Computed Nanobody Variants Against the Flagellar Protein FliJ

The most distinctive residue of this site is a tryptophan, a broad aromatic side chain on a helical surface otherwise made of leucines, glutamines and charged residues. The target is the bacterial protein FliJ, a component of the flagellar export machinery, and the binder is a nanobody (VHH). Every structure here was predicted, and every binding outcome was inferred from those predictions; nothing was measured.

Target sequence: MNRAELDSLSTQIDRLSRLSRAQNALAKCQRSGDLAGQLQYLQIVADCRLGLAKSPAERAKWAQTHRDAQKIIDESGFQWRGNRLVDPARESERAGAKAKAFGSRVAQFQALRGEIMASLAKAKTAGDRDAVQEILRARDALTESAQAAGLRLVGTRFALARG

Starting nanobody sequence: QVQLVETGGGLVQAGGSLRLSCATSGFIFSLYNMGWYRQAPGKERELVASINSRGTPYYADSVKGRFTISRDNAKNTISLEMNSLKPDDTAVYYCNIDGNYYGGPDNWGQGTQVTVSS

Here is the predicted structure of the unmutated complex.
Amino acid sequence: MNRAELDSLSTQIDRLSRLSRAQNALAKCQRSGDLAGQLQYLQIVADCRLGLAKSPAERAKWAQTHRDAQKIIDESGFQWRGNRLVDPARESERAGAKAKAFGSRVAQFQALRGEIMASLAKAKTAGDRDAVQEILRARDALTESAQAAGLRLVGTRFALARG
Amino acid sequence: QVQLVETGGGLVQAGGSLRLSCATSGFIFSLYNMGWYRQAPGKERELVASINSRGTPYYADSVKGRFTISRDNAKNTISLEMNSLKPDDTAVYYCNIDGNYYGGPDNWGQGTQVTVSS
């Protein structure tokens, strides 16, 4: 096998590796509903398949797939952010949903802490030492659960851990 | 997530007709070649007809002239008109993407049963 044949084989091996990664990424974008990623990775699949094609019909199919995907990208309002094609509206909705979920979680932990601290005050007033210890353990467990959920305790209030 | 929902199967007499429909979602339908497949008991699933992204059909020899595949890119559907049905056409019919676009597991619908009595 001469040098030109070795270089051609190396190029085809690289295409197969890139194709495999792009197919996996395309499947992931389809599962998550990421339309921009579907277009990006389908174009990579088409480009790799075009380089591997063995017939004019196969080359025409993949070239057409690439062009049709590009037309959709051009008409879409999707944007390149670094090396990723993204849908700005989808990114805004996901950020909003994440922020809403954290806000609701903060409120839940805050309400539970309020109940625990009210119970602690009652147990202290009643002089019930065993209840005081049990309630302090519950308070500490709540704080640990909140930390696992991405929150931190600042004085008497939960907030997002530095994010 | 890719979803494929086949409808339109049933029991018909030999020589009869059926129209199958496939509703799809979770992928950009207009970019993909699509196919109808069938699987009879004890046999491998086989391609019956396909239609490329531009609407050009292909048919297996066993159904050529009797079946017509079509697609509607606005509705994300494909259809199979089956005429002059024979008992040998009895199978579960499935739609799917036709071509090697993915590296992951295949995603098949439930299919629709077609039974042709003599």

Residues are numbered sequentially along each chain, not by an antibody scheme. The tryptophan is W62 of the target, with the basic residues K61 and R49 nearby. In the starting model, Y101 in the binder's CDR3 lay against W62, while its neighbor Y102 contacted the target's L26 and Q30. From CDR1, binder L31 sat among L42, D68, A69 and I72, and binder I28 rested on L39. Each mutant below was compared with the current lead, which at first was this starting design.

1. The first mutant carried F27P in CDR1. The binder's F27 made only slight contact with the target's Q30 and Q38. The mutant scored far below the current lead, which stayed in place. No dependable placement on the target was predicted, so there are no new contacts to read. Proline removes the aromatic ring, and that loss is a plausible cause.

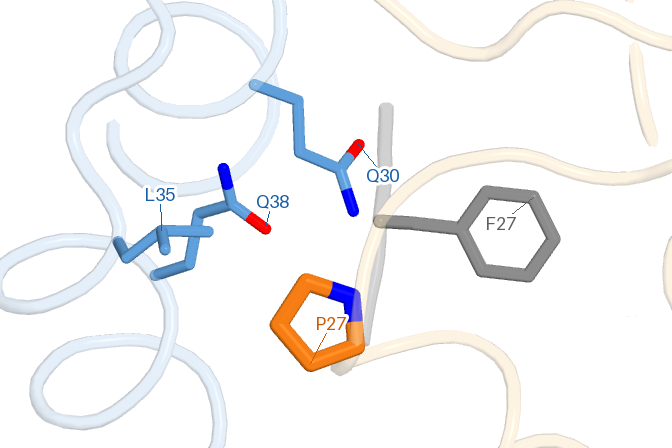
F27P in close-up, the variant laid onto the earlier design's pose, with target residues Q30, L35 and Q38 (old side chain gray, new one orange, target blue). The close-ups each come from a single predicted structure, whose polar contacts are dashed; the text goes by what most predictions agree on, which may be fewer bonds.

2. Next came G26Q, one position earlier in CDR1. G26 also grazed Q30 and Q38 of the target. This mutant underperformed the current lead in silico by a wide margin, and the starting design was kept. The prediction again gave no reliable binding mode. Glutamine puts a long side chain where glycine had none, so its size may have been the problem.

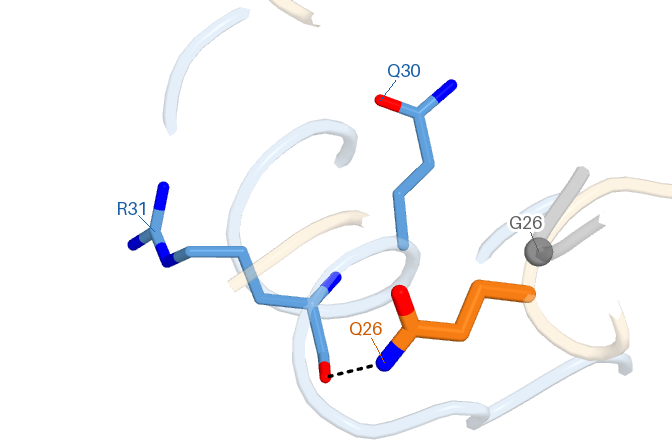
G26Q in close-up, with target residues Q30 and R31.

3. The third mutant returned to binder position 27 with F27Y, a change that keeps the ring and adds a hydroxyl. The original phenylalanine had only its light touch on Q30 and Q38. The mutant scored below the current lead, which was retained, and its pose could not be trusted. The added polarity may be poorly tolerated here.

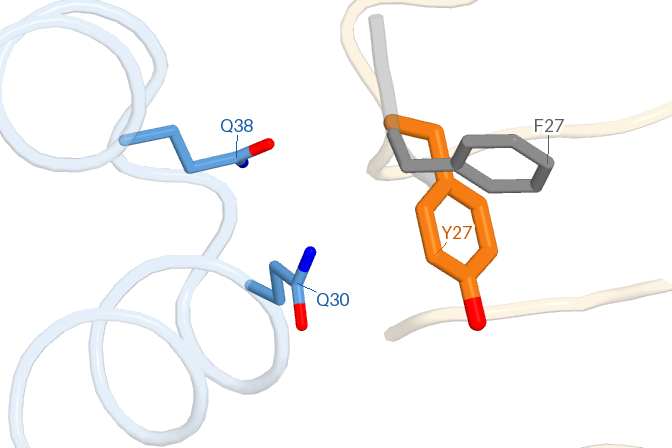
F27Y in close-up, with target residues Q30 and Q38.

4. In CDR3, Y101F stripped the hydroxyl from the tyrosine that lay against the target's W62. It underperformed the current lead, so the starting design carried on. Confidence in the predicted pose was lost. Phenylalanine keeps the aromatic ring but is less polar, which may suit a spot near K61 and R49 less well.

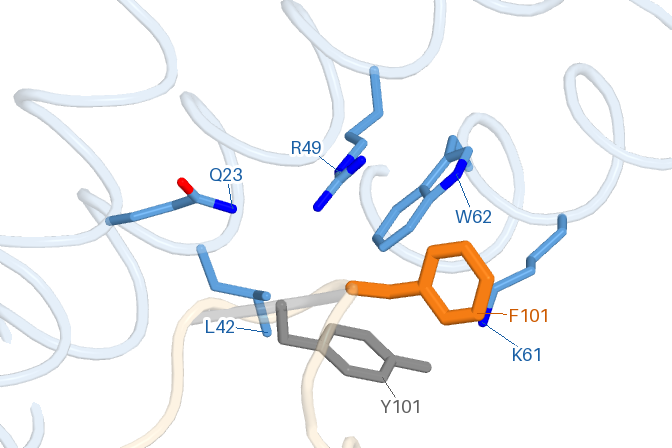
Y101F in close-up, with target residues Q23, L42, R49, K61 and W62.

5. The substitution G103D gave CDR3 an acidic side chain at a glycine that only brushed Q23 of the target. The mutant fell far below the current lead, which did not change. No convincing complex was predicted. The likeliest explanation is that position 103 had little tolerance for added bulk and charge.

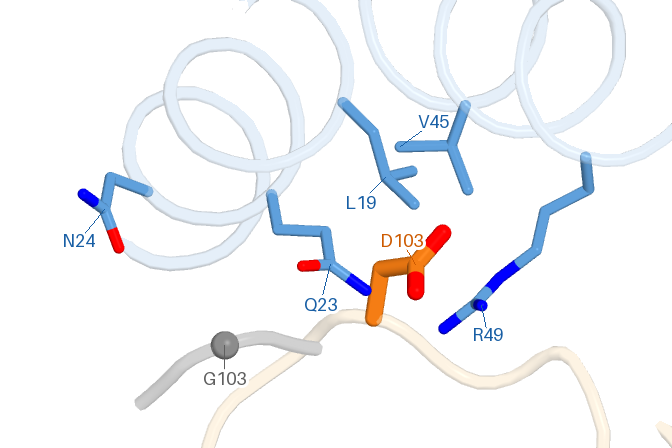
G103D in close-up, the variant laid onto the earlier design's pose, with target residues L19, Q23, N24, V45 and R49.

6. Y101D replaced the same W62-facing tyrosine with a short, acidic side chain. This mutant outperformed the starting design in silico and became the current lead. In its model, D101 formed a salt bridge with the target's K61, made a backbone hydrogen bond to R49 and still lay against W62. Y102 now contacted L42, W62 and T65, while N100 gave up its contacts with R49. Opposite charge at K61 probably helped.

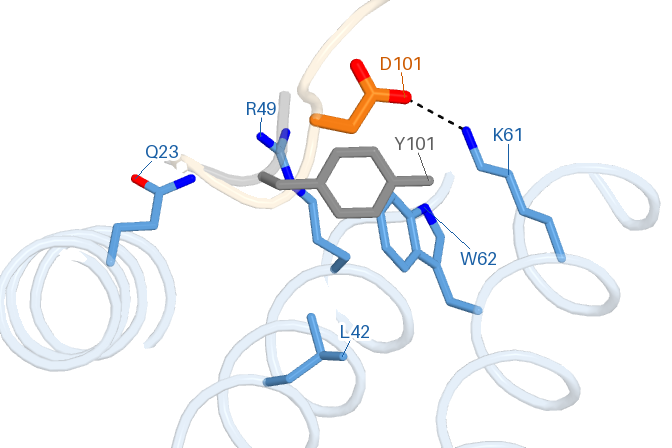
Y101D in close-up, with target residues Q23, L42, R49, K61 and W62.

7. With D101 in place, Y102W enlarged the neighboring aromatic residue, which rested on the target's L42, W62 and T65. The mutant scored below the current lead, and Y102 was kept. W102 held all three of those contacts and added a backbone hydrogen bond to Q23, so the contacts do not explain the drop.

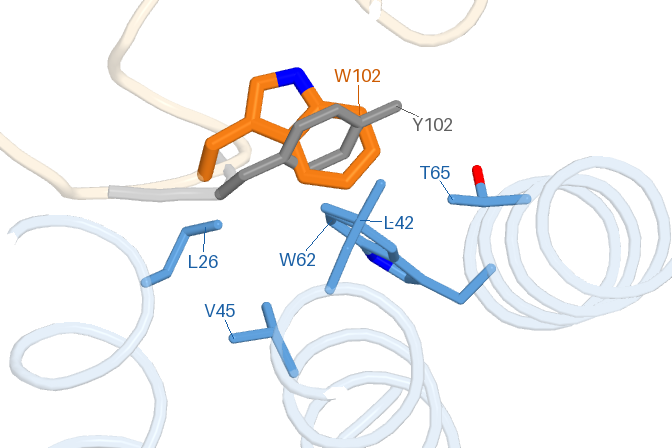
Y102W in close-up, with target residues L26, L42, V45, W62 and T65.

8. G26D placed an acid at the CDR1 glycine, whose backbone was now hydrogen-bonded to the target's Q38. The result was far below the current lead, which remained the Y101D design. The nanobody could not be placed with confidence. A negative charge with no evident partner is one possible reason.

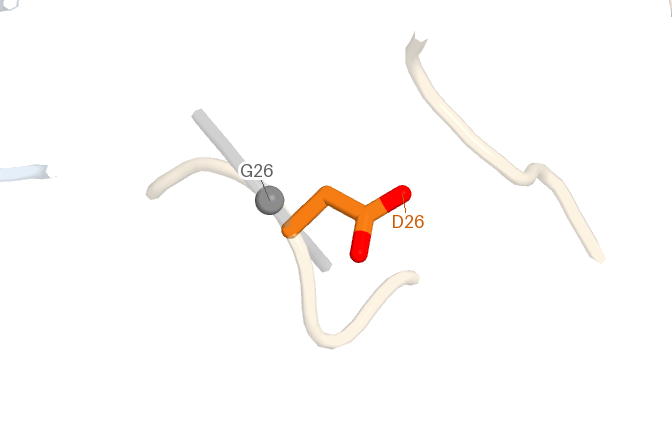
G26D in close-up, the variant laid onto the earlier design's pose; no target residue is close enough to be drawn.

9. D101L exchanged the acid for a greasy side chain of moderate size. D101 had been bridging to K61, hydrogen-bonding to R49 through its backbone and touching W62. The mutant underperformed by a large margin, leaving the lead unchanged, and its predicted pose was unreliable. Leucine cannot form a salt bridge with lysine, which probably contributed.

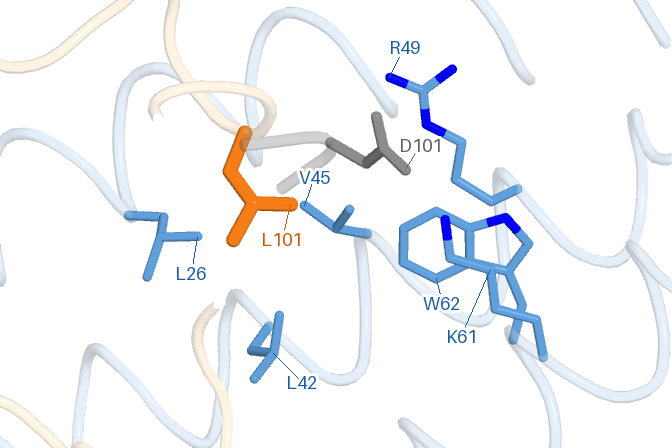
D101L in close-up, with target residues L26, L42, V45, R49, K61 and W62.

10. F27Y was introduced again, this time beside D101. F27 now lightly touched L35 as well as Q30 and Q38. The mutant scored below the current lead, and F27 stayed. Here a pose was predicted: Y27 lay against Q30, the backbone of I28 hydrogen-bonded to Q38, and the binder's D106 paired with R31, while Y102 lost T65. On balance, these contacts do not account for the poorer result.

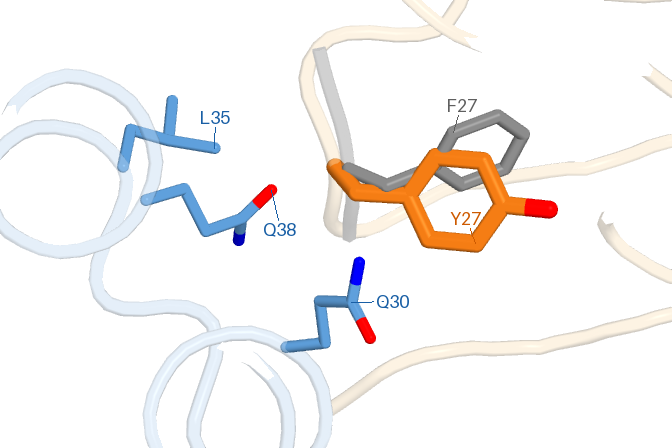
F27Y in close-up, with target residues Q30, L35 and Q38.

11. G26S put a small polar side chain at the glycine whose backbone bonded to Q38. The mutant scored level with the current lead, so it was not carried forward. S26 kept that backbone bond, and its side chain gained a hydrogen bond to the backbone of Q30. F27 and I28 picked up contacts, but Y102 lost T65. Serine is probably small enough to be accommodated.

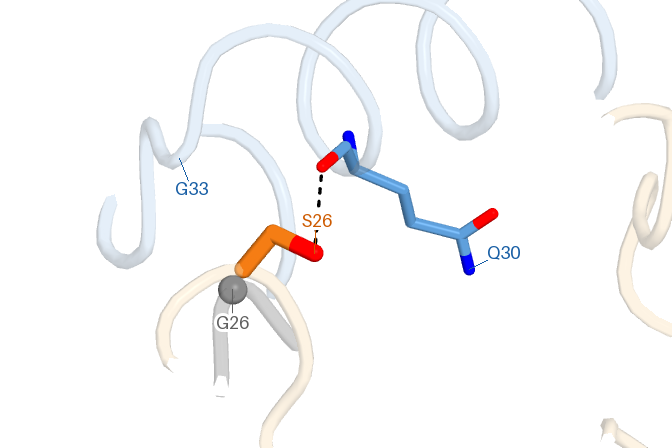
G26S in close-up, with target residues Q30 and G33.

12. I28T swapped a hydrophobic CDR1 side chain, resting on the target's L35 and L39, for a more polar one of similar shape. It scored far below the current lead, which was unchanged. No dependable pose emerged. Threonine's hydroxyl is probably a poor match for two leucines.

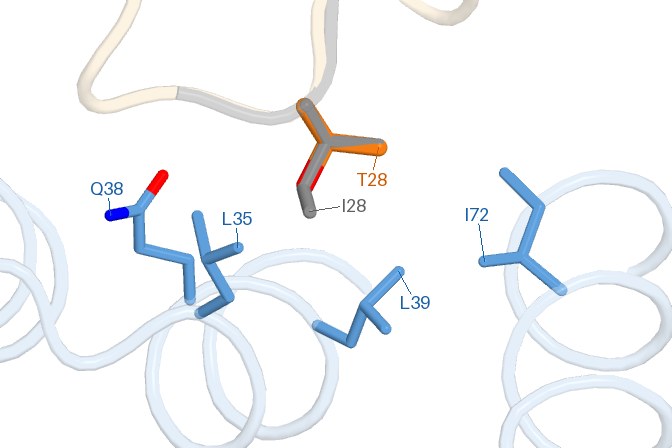
I28T in close-up, the variant laid onto the earlier design's pose, with target residues L35, Q38, L39 and I72.

13. This mutant joined two CDR1 substitutions, F27Y/L31F. F27 touched its neighbors only lightly, whereas L31 sat against L42, D68, A69 and I72. The pair fell far below the current lead, and neither change was kept. Its binding mode was not predicted with confidence. F27Y alone had cost less in this same lead, so L31F may have added to the damage, though it was never tested alone.

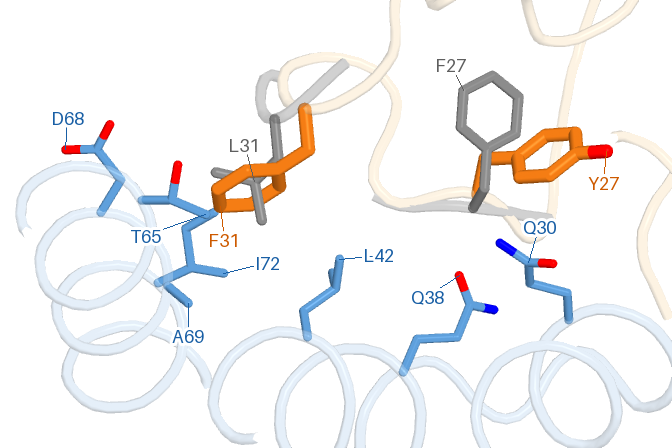
L31F and F27Y in close-up, with target residues Q30, Q38, L42, T65, D68, A69 and I72.

14. D101Y/Y102M altered both CDR3 residues at W62: D101, with its bridge to K61, and Y102, which also touched L42 and T65. The double mutant underperformed the current lead heavily, and both originals were retained. The model offered no trustworthy complex. The acid and the neighboring aromatic ring were lost together, so their shares cannot be separated.

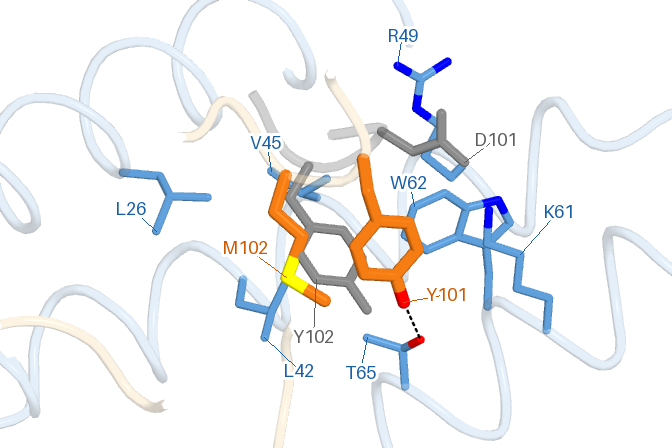
Y102M and D101Y in close-up, with target residues L26, L42, V45, R49, K61, W62 and T65.

15. S53K/I97T paired a CDR2 substitution with one in CDR3, at two positions without steady target contacts. The mutant scored above the current lead and replaced it. K53 now came near T65 and D68, T97 still touched nothing steadily, and Y102 lost T65. Lysine's charge suits D68, but the gain belongs to the pair, as neither change was tested alone.

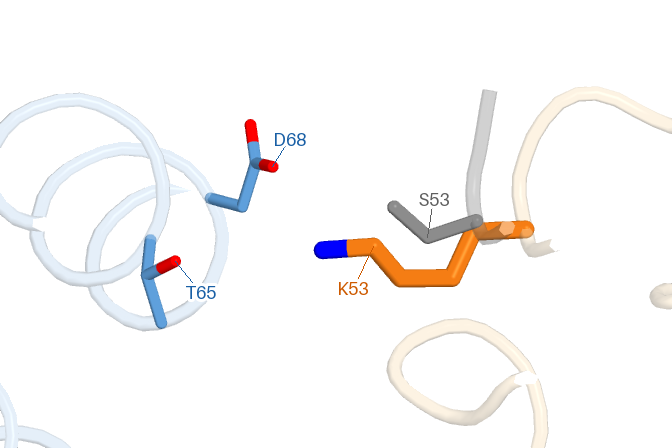
S53K in close-up, with target residues T65 and D68.

16. G26N tried a neutral, polar side chain at the glycine bonded through its backbone to Q38. It matched the current lead closely and was not adopted. N26 kept the backbone bond and settled against the target's G33. Asparagine is almost the same size as aspartate, so charge may be what counted against G26D.

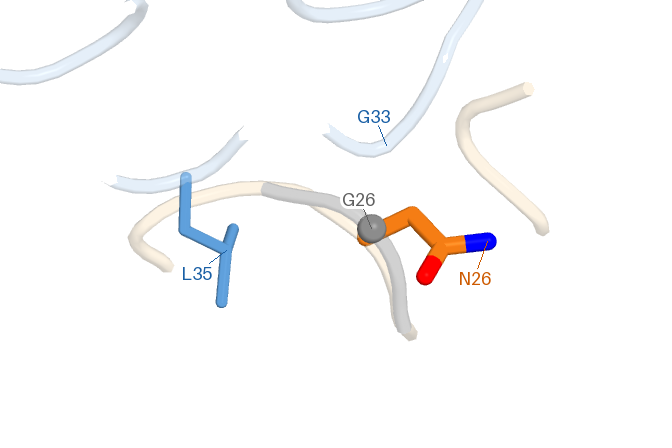
G26N in close-up, with target residues G33 and L35.

17. P105D placed an acid late in CDR3, where the proline had just grazed Q30. The mutant outperformed the current lead by a large margin and took its place. D105 formed a salt bridge with R31 of the target, Q1 gained a backbone-to-backbone hydrogen bond with Q30, and Y102 regained T65. The new charge pairing is the most likely source of the gain.

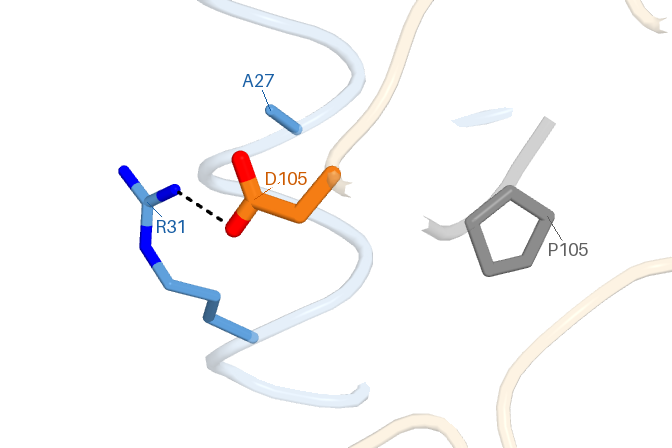
P105D in close-up, the old binder laid onto the new pose, with target residues A27 and R31.

18. I28T was then repeated in the D105 design, where I28 still rested on L35 and L39. It scored far below the current lead, as it had in the earlier background. Once more, no reliable placement was predicted. Polarity against the two leucines remains the simplest explanation.

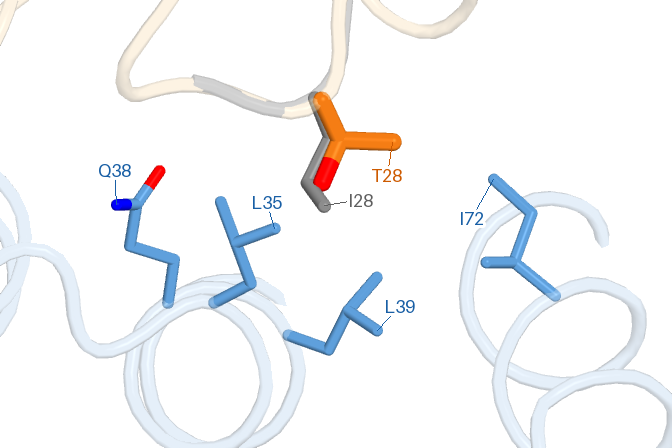
I28T in close-up, the variant laid onto the earlier design's pose, with target residues L35, Q38, L39 and I72.

The best design overall was therefore the mutant that introduced P105D, which carries Y101D/S53K/I97T/P105D relative to the start. It scored far above the starting design, and its interface was predicted with confidence. In that final model, K53 formed a salt bridge with D68.

Final nanobody sequence: QVQLVETGGGLVQAGGSLRLSCATSGFIFSLYNMGWYRQAPGKERELVASINKRGTPYYADSVKGRFTISRDNAKNTISLEMNSLKPDDTAVYYCNTDGNDYGGDDNWGQGTQVTVSS

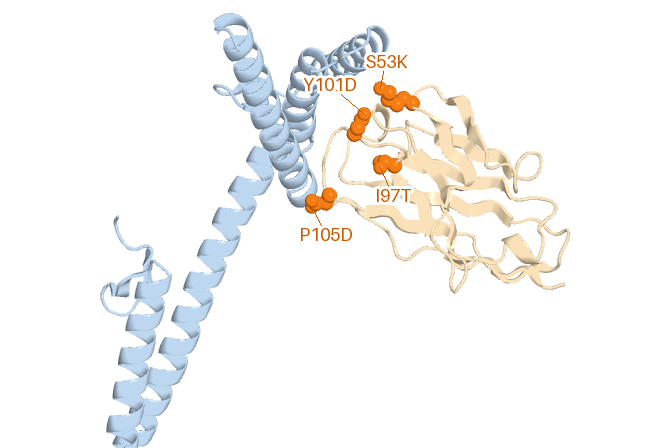
The whole final complex, target pale blue and binder pale orange, with the side chains that differ from the start shown as orange spheres.

What this target wants from a binder, as far as the predictions go, is charge matched to its charged residues around a hydrophobic core. They favor an acid at binder position 101, near K61 and W62, where phenylalanine and leucine both did worse, and another at 105, facing R31. Acid is not welcome everywhere, since aspartate at 26 or 103 was strongly disfavored. Lysine at 53 suits D68, though its benefit was never separated from that of I97T.

In CDR1, position 28 should stay hydrophobic against L35 and L39, as threonine failed there twice. Position 27 favors phenylalanine over tyrosine or proline, even though its contacts are slight. Position 26 accepts glycine, serine or asparagine about equally, but not glutamine or aspartate, so a small, uncharged residue is the safer choice. Leucine at 31 fits its pocket, but its only replacement was tested alongside F27Y, which leaves that preference open. At 102, tyrosine is favored over tryptophan; methionine was tried only together with D101Y. Glycine is best left at 103, where the one replacement tested was costly.